Engineer: The target is a redoxin domain-containing protein from Chitinophagaceae: MKKILFIIAGLLSSFMALQATPPGKLKIYLFLQSQCPCIYNHKETFGSLIKNYGDKVNFTAVFTDSKESNTAMQHLIHDLGWNLPYIKDNHHQLVQQLQPAVSTDCVLVDNRGNVLYKGAIDDGPMNMGTVKHFYLKDALEAYLHHLPIKISTAKGLGCFLQ

The starting minibinder is: QAMLFIAFLQELTERLAARLGISPRRAQRLIAAFMRRELRRELKSSRLKRPDRWPRPNDNQGALVNAPFSPRFTPAFRRRMRRKLRRFVRRLQ

Predicted complex (target, then binder):
Amino acid sequence: MKKILFIIAGLLSSFMALQATPPGKLKIYLFLQSQCPCIYNHKETFGSLIKNYGDKVNFTAVFTDSKESNTAMQHLIHDLGWNLPYIKDNHHQLVQQLQPAVSTDCVLVDNRGNVLYKGAIDDGPMNMGTVKHFYLKDALEAYLHHLPIKISTAKGLGCFLQ
Amino acid sequence: QAMLFIAFLQELTERLAARLGISPRRAQRLIAAFMRRELRRELKSSRLKRPDRWPRPNDNQGALVNAPFSPRFTPAFRRRMRRKLRRFVRRLQ
Repeated sequence: MKKILFIIAGLLSSFMALQATPPGKLKIYLFLQSQCPCIYNHKETFGSLIKNYGDKVNFTAVFTDSKESNTAMQHLIHDLGWNLPYIKDNHHQLVQQLQPAVSTDCVLVDNRGNVLYKGAIDDGPMNMGTVKHFYLKDALEAYLHHLPIKISTAKGLGCFLQ
Repeated sequence: QAMLFIAFLQELTERLAARLGISPRRAQRLIAAFMRRELRRELKSSRLKRPDRWPRPNDNQGALVNAPFSPRFTPAFRRRMRRKLRRFVRRLQ
């Protein structure tokens, strides 16, 4: 009886340690075009997310136009004051996979590849620059607090994707 | 002013897509093609100085308003372009 109890406790401890192994980070993809001015409406909101959640989320700026120059992409990210990796989606693989509607759309993906949120960063452009709804932030925080995501998509203001 | 023009194009795209029963991306391509043709006409008419870099065939609203020739995109040109776009979309079936 005592020997069986130790075996069960050992199995439970090992099982709990396996389940306690942290999953890979969440991913946020932000779809951009260097010639589209719409992202400047989101400079502070998205910049705050990078700063505050960089330890839990892999942020990536995805430039959708195959003709983006390295200089244009770098200048935009520098002008925004952001610190995140950026890539060029030369063949629209991420655009096809994640289906953003316009530039400035973002996609929140869990560590298993499930889309948790897709759409506008916030509603600032719809409200003359005043943010009333922090769509991306609220979805991210709901997930991190094990709460249901109430709004999983929202229409944004952006440029046509190239 | 650039943001108002971008908002106009996005609204017009959604309206066109809904009316024709086509995807938003297809509607975007129709509108972009029209804007490129009209920009070419405006440059030929000497209302705009020839830019150092032409818009690409599928350039969109962001490229038009922020291109190196942006000072040539006067408020008057943008008003003309909006009027022409409304007419273009109205005439499509």

Analyst: All structures and outcomes here are computed predictions, with no experimental check.

Engineer: What happens with arginine in place of the binder's Gln28, which rests against the target's Phe160 from helix 2?

Analyst: The mutant ranks lower than the starting design, and the edit is dropped. It has no reliable pose, so I can only infer that a longer, charged side chain fits poorly beside that aromatic ring.

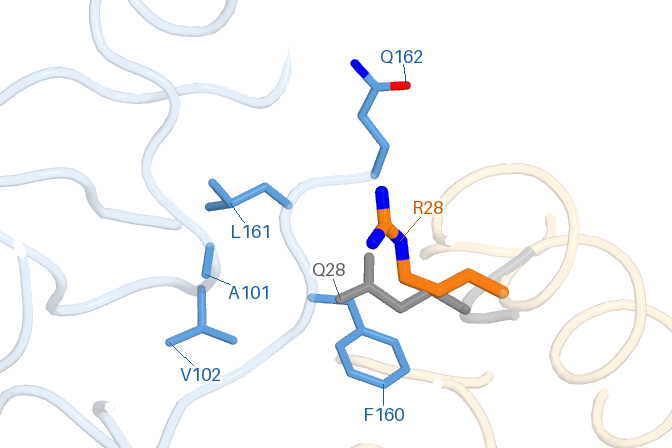
Arginine in place of Gln28 near target Ala101, Val102 and Phe160 to Gln162, with old side chains gray, new ones orange and target residues blue. The close-ups each come from a single predicted structure, whose polar contacts are dashed; some don't hold up in repeat predictions, and the text doesn't count them.

Engineer: How about phenylalanine in place of both Ile6 and Leu9 in helix 1, with methionine in place of Gln28? Ile6 touches target Pro37, Cys38 and Leu157 to Cys159; the other two touch target Phe160.

Analyst: That is computed to be strongly unfavorable, so the starting design stays. The placement becomes uncertain. The added rings may crowd the interface, but no edit can be singled out.

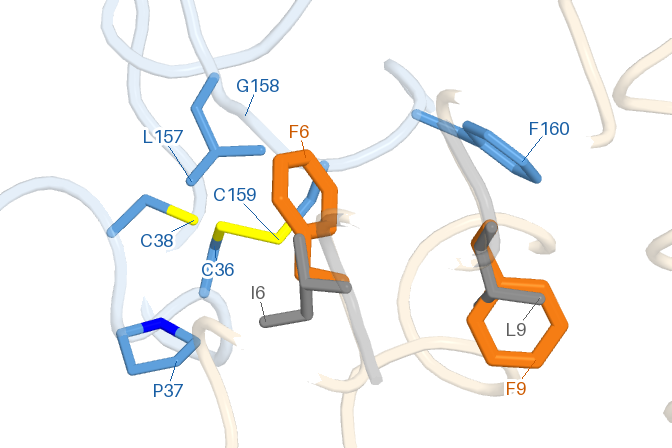
Phenylalanine in place of Ile6 and Leu9, overlaid near target Cys36 to Cys38 and Leu157 to Phe160.

Engineer: Take leucine in place of Ala2, glutamine in place of Arg25 and alanine in place of Gln61. Ala2 has no lasting contact, and Arg25 grazes target His92, Val95 and Leu161. Gln61, in helix 3, lies against target Cys159 and Phe160 and hydrogen-bonds to the latter's backbone.

Analyst: The predicted effect is positive, and this mutant becomes the running best. The pose shifts: Gln25 hydrogen-bonds to the backbone of target Leu161, while Leu2 and Ala61 make no lasting contact. The binder's Met3, Ala7 and Gln10 gain packing on target Asn41, Leu157 and Phe160, respectively. Its Glu14 stops packing on target Lys155, though their salt bridge survives, and its Ile31 leaves target Phe160. The new seating may explain the gain, with credit belonging to the edits as a set.

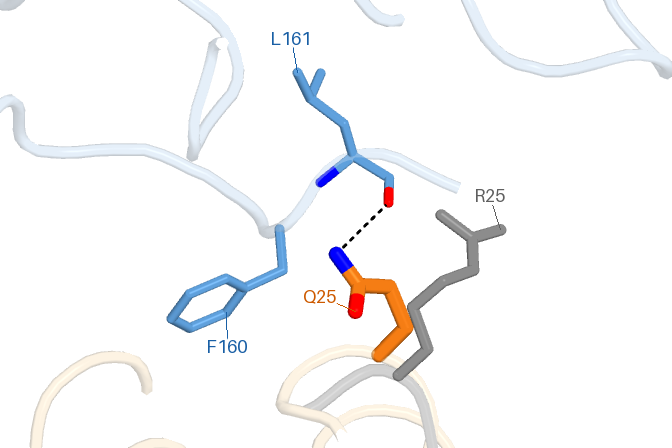
Glutamine in place of Arg25, overlaid near target Phe160 and Leu161.

Engineer: And isoleucine in place of Arg50, a loop residue with no regular target contact?

Analyst: It ranks far lower than the running best and is discarded. Ile50 makes no regular contact either, and the binder's Arg29 gains a hydrogen bond to target Gln162. The contacts don't explain the drop.

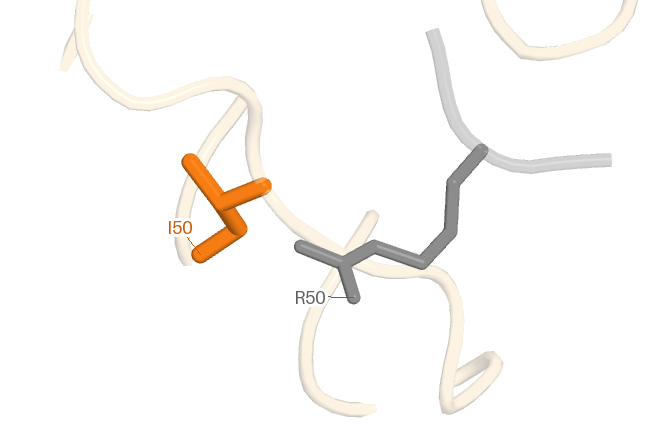
Isoleucine in place of Arg50, overlaid, with no target residue close enough to draw.

Engineer: Consider glutamine in place of Met3, isoleucine in place of Gln25 and glutamine in place of Ala63. Met3 sits against target Cys38, Asn41 and Leu157, Gln25 bonds to target Leu161's backbone, and Ala63 touches target Gln35.

Analyst: The predicted effect is strongly negative, so none is kept. No dependable pose emerges. Making position 3 polar could weaken hydrophobic packing, and isoleucine has no side-chain group for hydrogen bonding, but these effects can't be separated.

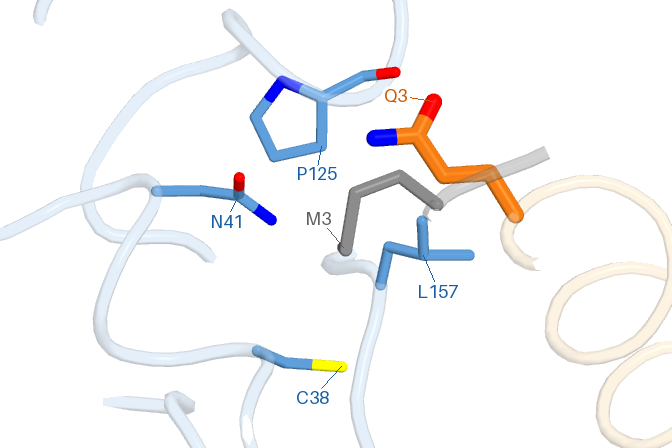
Glutamine in place of Met3 near target Cys38, Asn41, Pro125 and Leu157.

Engineer: What about leucine in place of Gln28? In the running best, that glutamine both rests on target Phe160 and hydrogen-bonds to its backbone.

Analyst: This is computed to be very unfavorable and is set aside. The pose is uncertain. Leucine is normally a reasonable partner for an aromatic ring, but it lacks glutamine's amide, which suggests that hydrophobic contact alone is insufficient here.

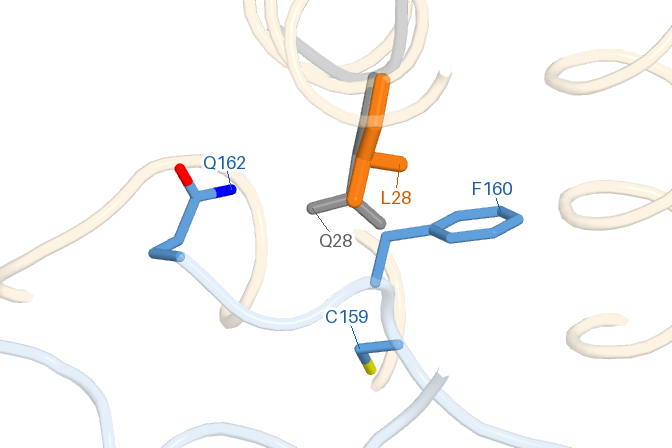
Leucine in place of Gln28, overlaid near target Cys159, Phe160 and Gln162.

Engineer: Suppose we put tyrosine in place of Gly62, which only brushes target Gln35, Cys36, Pro37 and Cys159 from helix 3.

Analyst: The mutant ranks lower, and glycine stays. Tyr62 does settle against target Cys159, but the binder's Gln28 trades its bond to target Phe160's backbone for one to target Gln162. The ring's bulk may disturb the neighboring fit.

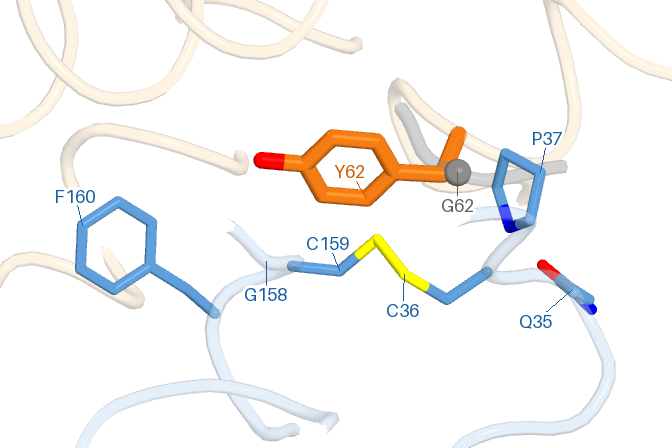
Tyrosine in place of Gly62 near target Gln35 to Pro37 and Gly158 to Phe160.

Engineer: How does phenylalanine in place of Gln10 fare, with serine in place of Glu14 and methionine in place of Gln28? All three touch target Phe160, and Gln28 bonds to its backbone. Gln10 also touches target Leu157 and hydrogen-bonds to the backbones of target Gly156 and Gly158, while Glu14 pairs with target Lys155.

Analyst: Together they rank much lower and are dropped. The binder has no trustworthy placement. Removing both amides and the negative charge plausibly strips away the polar anchors, though each edit's share is unknown.

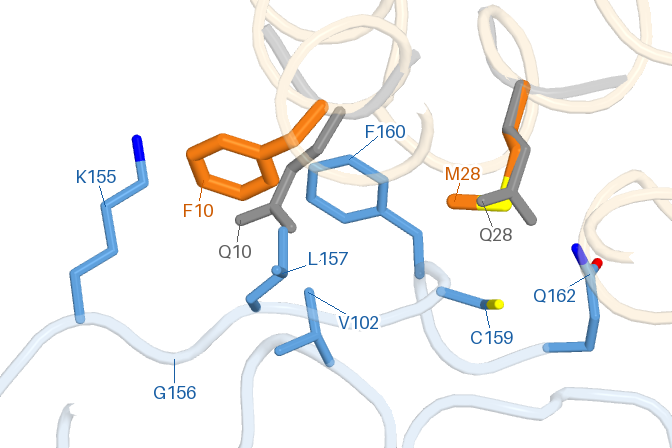
Phenylalanine in place of Gln10 and methionine in place of Gln28, overlaid near target Lys155 to Leu157 and Phe160.

Engineer: And methionine in place of Gln28 alone, where glutamine packs against and bonds to target Phe160?

Analyst: The predicted effect is negative, so glutamine remains. Met28 keeps the packing but loses the hydrogen bond. Helix 1 also rearranges its contacts, gaining some on target Pro37 and Cys159 and losing some on target Asn41 and Leu157. Flexible methionine may fit more easily than branched leucine, yet neither supplies the amide.

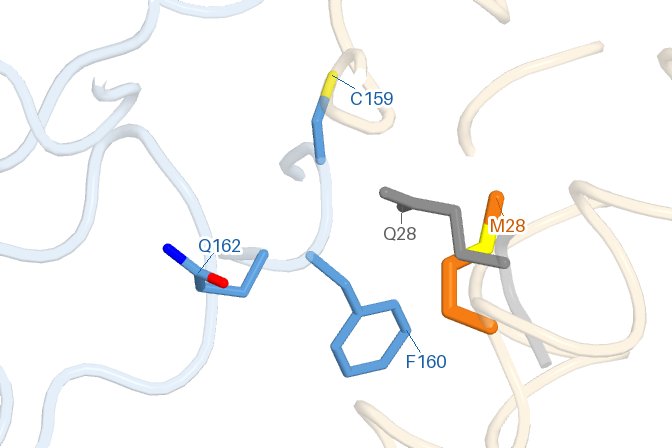
Methionine in place of Gln28 near target Cys159, Phe160 and Gln162.

Engineer: What does methionine in place of Arg53 do? That loop residue has no persistent contact with the target.

Analyst: It is computed to be unfavorable and isn't carried forward. Met53 has no persistent contact either, while the binder's Leu2 picks up target Pro37. Nothing in those contacts accounts for the result.

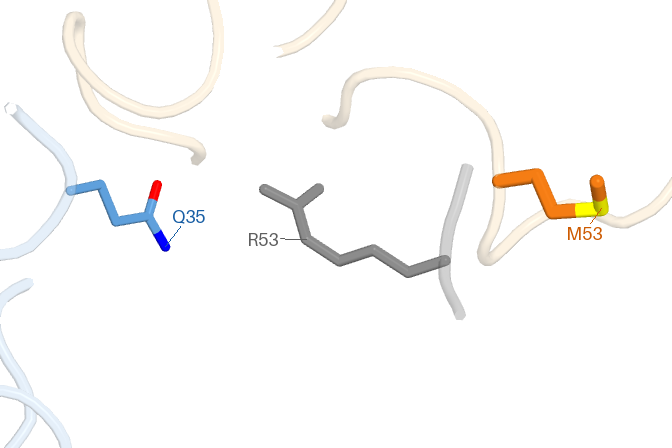
Methionine in place of Arg53 near target Gln35.

Engineer: Take glutamine in place of Glu14, arginine in place of Pro24 and leucine in place of Gln28. The old residues all touch target Phe160, with Gln28 bonding to its backbone and Glu14 pairing with target Lys155.

Analyst: This mutant ranks far lower, leaving the running best unchanged. Its pose is unreliable. Leucine at 28 is very unfavorable by itself and could be enough, so we learn little about the other edits.

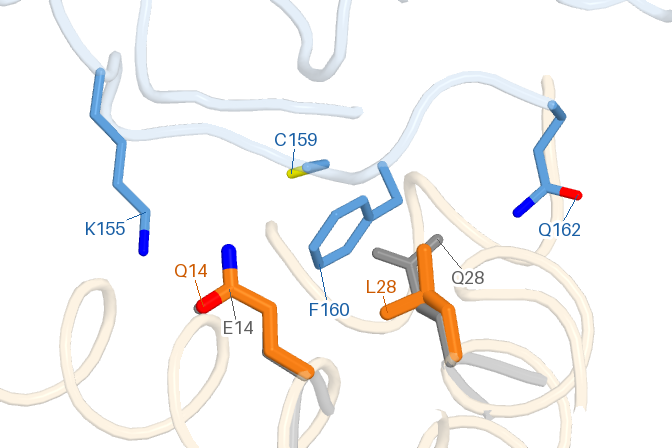
Leucine in place of Gln28 and glutamine in place of Glu14, overlaid near target Lys155, Cys159, Phe160 and Gln162.

Engineer: What about leucine in place of Pro68, in helix 3, which has no lasting target contact?

Analyst: That is computed to be favorable, and it joins the running best. Leu68 makes no lasting contact itself. Elsewhere, the binder's Leu2 meets target Pro37, Ile6 meets target Gly158, and the backbone of Gln25 hydrogen-bonds to target Gln162. Proline lacks the backbone NH that helices use for hydrogen bonding, so replacing it may steady the helix and help indirectly.

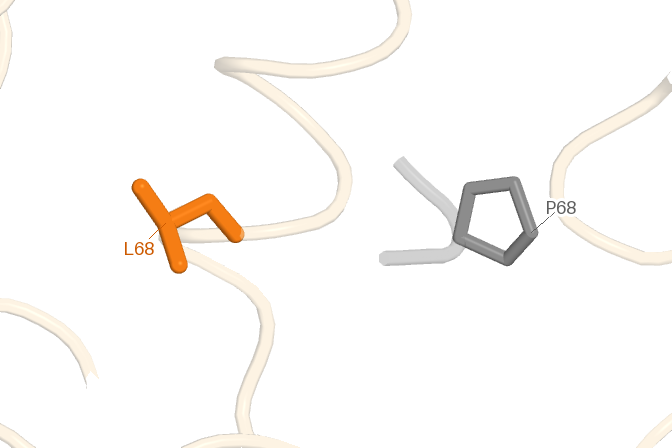
Leucine in place of Pro68, overlaid, with no target residue close enough to draw.

Engineer: And lysine in place of Gln10, which bonds to the backbones of target Gly156 and Gly158 and lies against target Leu157 and Phe160?

Analyst: The predicted effect is sharply negative, and the edit is dropped. No reliable pose is found. An amide can both donate and accept hydrogen bonds, whereas charged lysine only donates, so it probably cannot match that stretch of backbone.

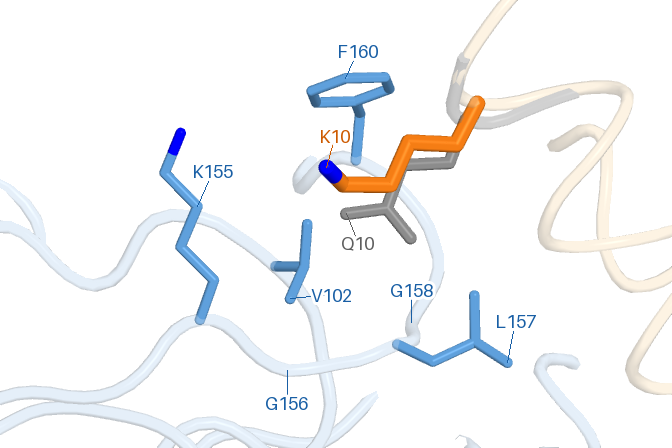
Lysine in place of Gln10 near target Val102, Lys155 to Gly158 and Phe160.

Engineer: How about aspartate in place of Glu14, which forms a salt bridge with target Lys155 and rests on target Phe160?

Analyst: It ranks much lower, so glutamate stays. Asp14 preserves the salt bridge but loses the Phe160 contact, and the binder's Gln25 loses its backbone bond to target Gln162. Charge alone seems insufficient: glutamate's extra methylene may provide the reach for both partners, and it also suits a helix better.

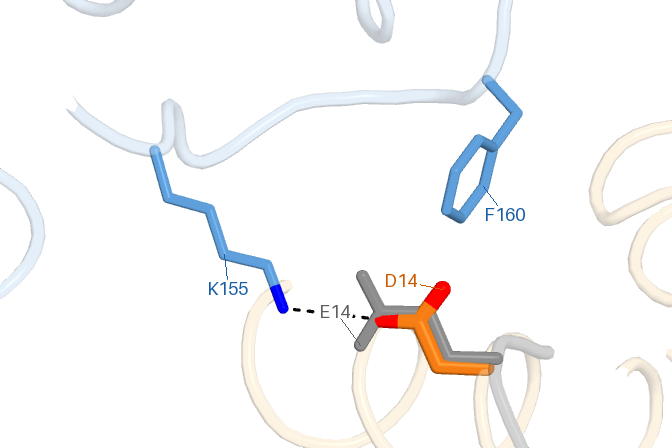
Aspartate in place of Glu14 near target Lys155 and Phe160.

Engineer: What happens with alanine in place of Gln10, the residue bonding to target Gly156 and Gly158 and touching target Leu157 and Phe160?

Analyst: That is computed to be unfavorable and is not kept. Ala10 merely grazes Phe160, with no bond to either glycine, and the binder's Gln25 again loses target Gln162. A methyl group is presumably tolerated better than lysine, but cannot do the amide's work.

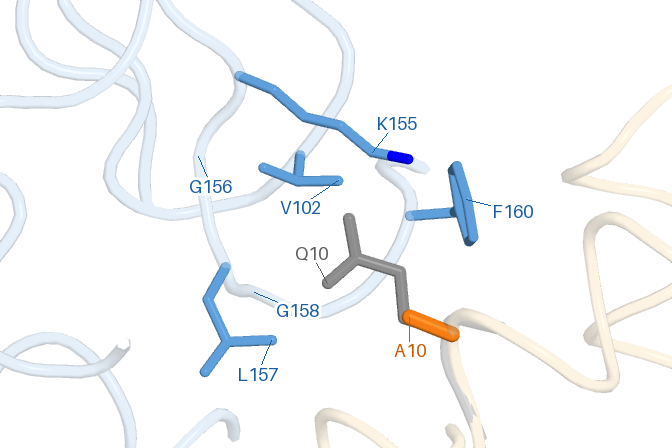
Alanine in place of Gln10 near target Val102, Lys155 to Gly158 and Phe160.

Engineer: And arginine in place of Gln10, with those same glycine bonds and packing contacts to start from?

Analyst: The mutant ranks lower, and glutamine is retained. Arg10 lies against target Val102, Lys155 and Phe160 and keeps the bond to target Gly156, but loses target Gly158 and Leu157. Its positive charge also sits near that of Lys155. The surviving bond may be why it suffers less than lysine.

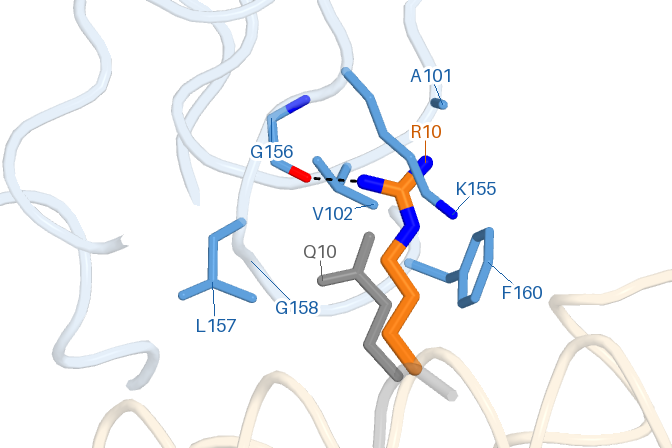
Arginine in place of Gln10 near target Ala101, Val102, Lys155 to Gly158 and Phe160.

Engineer: Consider proline in place of Ala7, glutamate in place of Thr13 and glutamine in place of Asn66. Ala7 touches target Leu157, Thr13 touches target Phe160, and Asn66 hydrogen-bonds to target Gln35's backbone.

Analyst: The predicted effect is strongly negative, and all are discarded. Glu13 and Gln66 keep their predecessors' contacts, but Pro7 hardly reaches target Leu157, and the binder's Met3 loses it. Proline could distort helix 1, though this mutant doesn't isolate it.

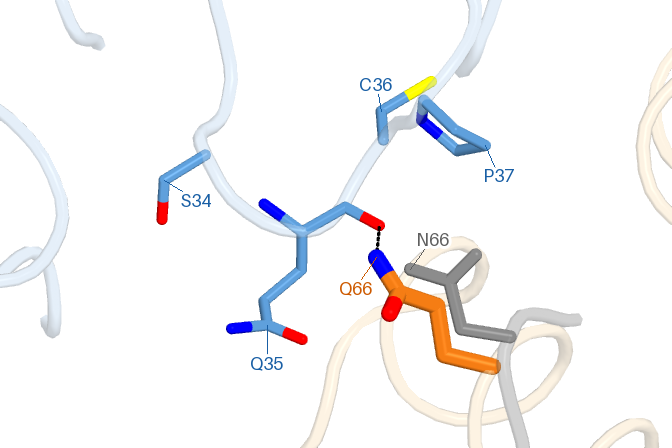
Glutamine in place of Asn66 near target Ser34 to Pro37.

Engineer: What about aspartate in place of Ala7, lysine in place of Arg29 and isoleucine in place of Ala63? Ala7 rests on target Leu157, Arg29 hydrogen-bonds to target Gln162, and Ala63 touches target Gln35.

Analyst: They are computed to be very unfavorable and are dropped. The placement is uncertain. A charge against leucine, a shorter reach at 29 or extra bulk at 63 could each contribute.

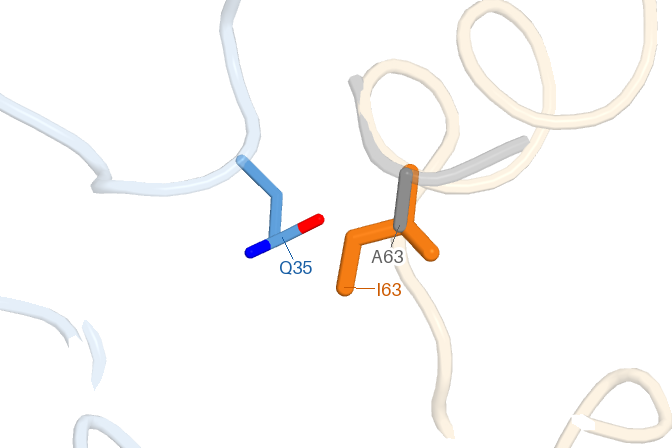
Isoleucine in place of Ala63, overlaid near target Gln35.

Engineer: Which design comes out best overall?

Analyst: The one with leucine in place of Ala2, glutamine in place of Arg25, alanine in place of Gln61 and leucine in place of Pro68. It ranks far higher than the start, and its interface is predicted with confidence: QLMLFIAFLQELTERLAARLGISPQRAQRLIAAFMRRELRRELKSSRLKRPDRWPRPNDNAGALVNALFSPRFTPAFRRRMRRKLRRFVRRLQ

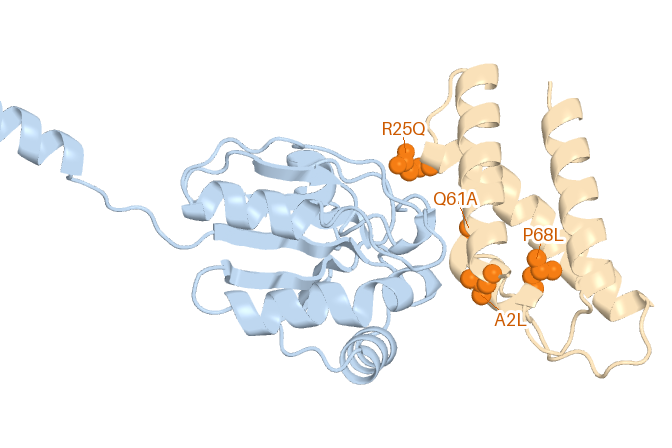
The whole final complex, with the target pale blue, the binder pale orange and side chains that differ from the start as orange spheres.

Engineer: What does this target want from a binder?

Analyst: The predictions favor a binder that surrounds the target's Phe160 and hydrogen-bonds to the nearby backbone. Binder Gln10 and Gln28 do both, and every replacement tried ranks lower. Position 14 favors glutamate, which reaches both target Lys155 and Phe160. Binder Thr13 and Pro24 complete the packing around that ring.

In the model, nonpolar binder residues Leu2, Met3, Ile6 and Ala7 cover the target patch around Pro37, Cys38 and Leu157. Binder Gln25 and Arg29 bond to target Gln162, Asn60 to target Asp65 and Asn66 to target Gln35, which Ala63 also touches. These roles are less certain, since none of those residues is edited alone.

Away from direct contact, the predictions favor leucine over proline at 68 and keeping the loop arginines at 50 and 53. They disfavor a positive charge or a short side chain at 10, hydrophobic or positive replacements at 28, shortening the acid at 14, and a bulky ring at 62.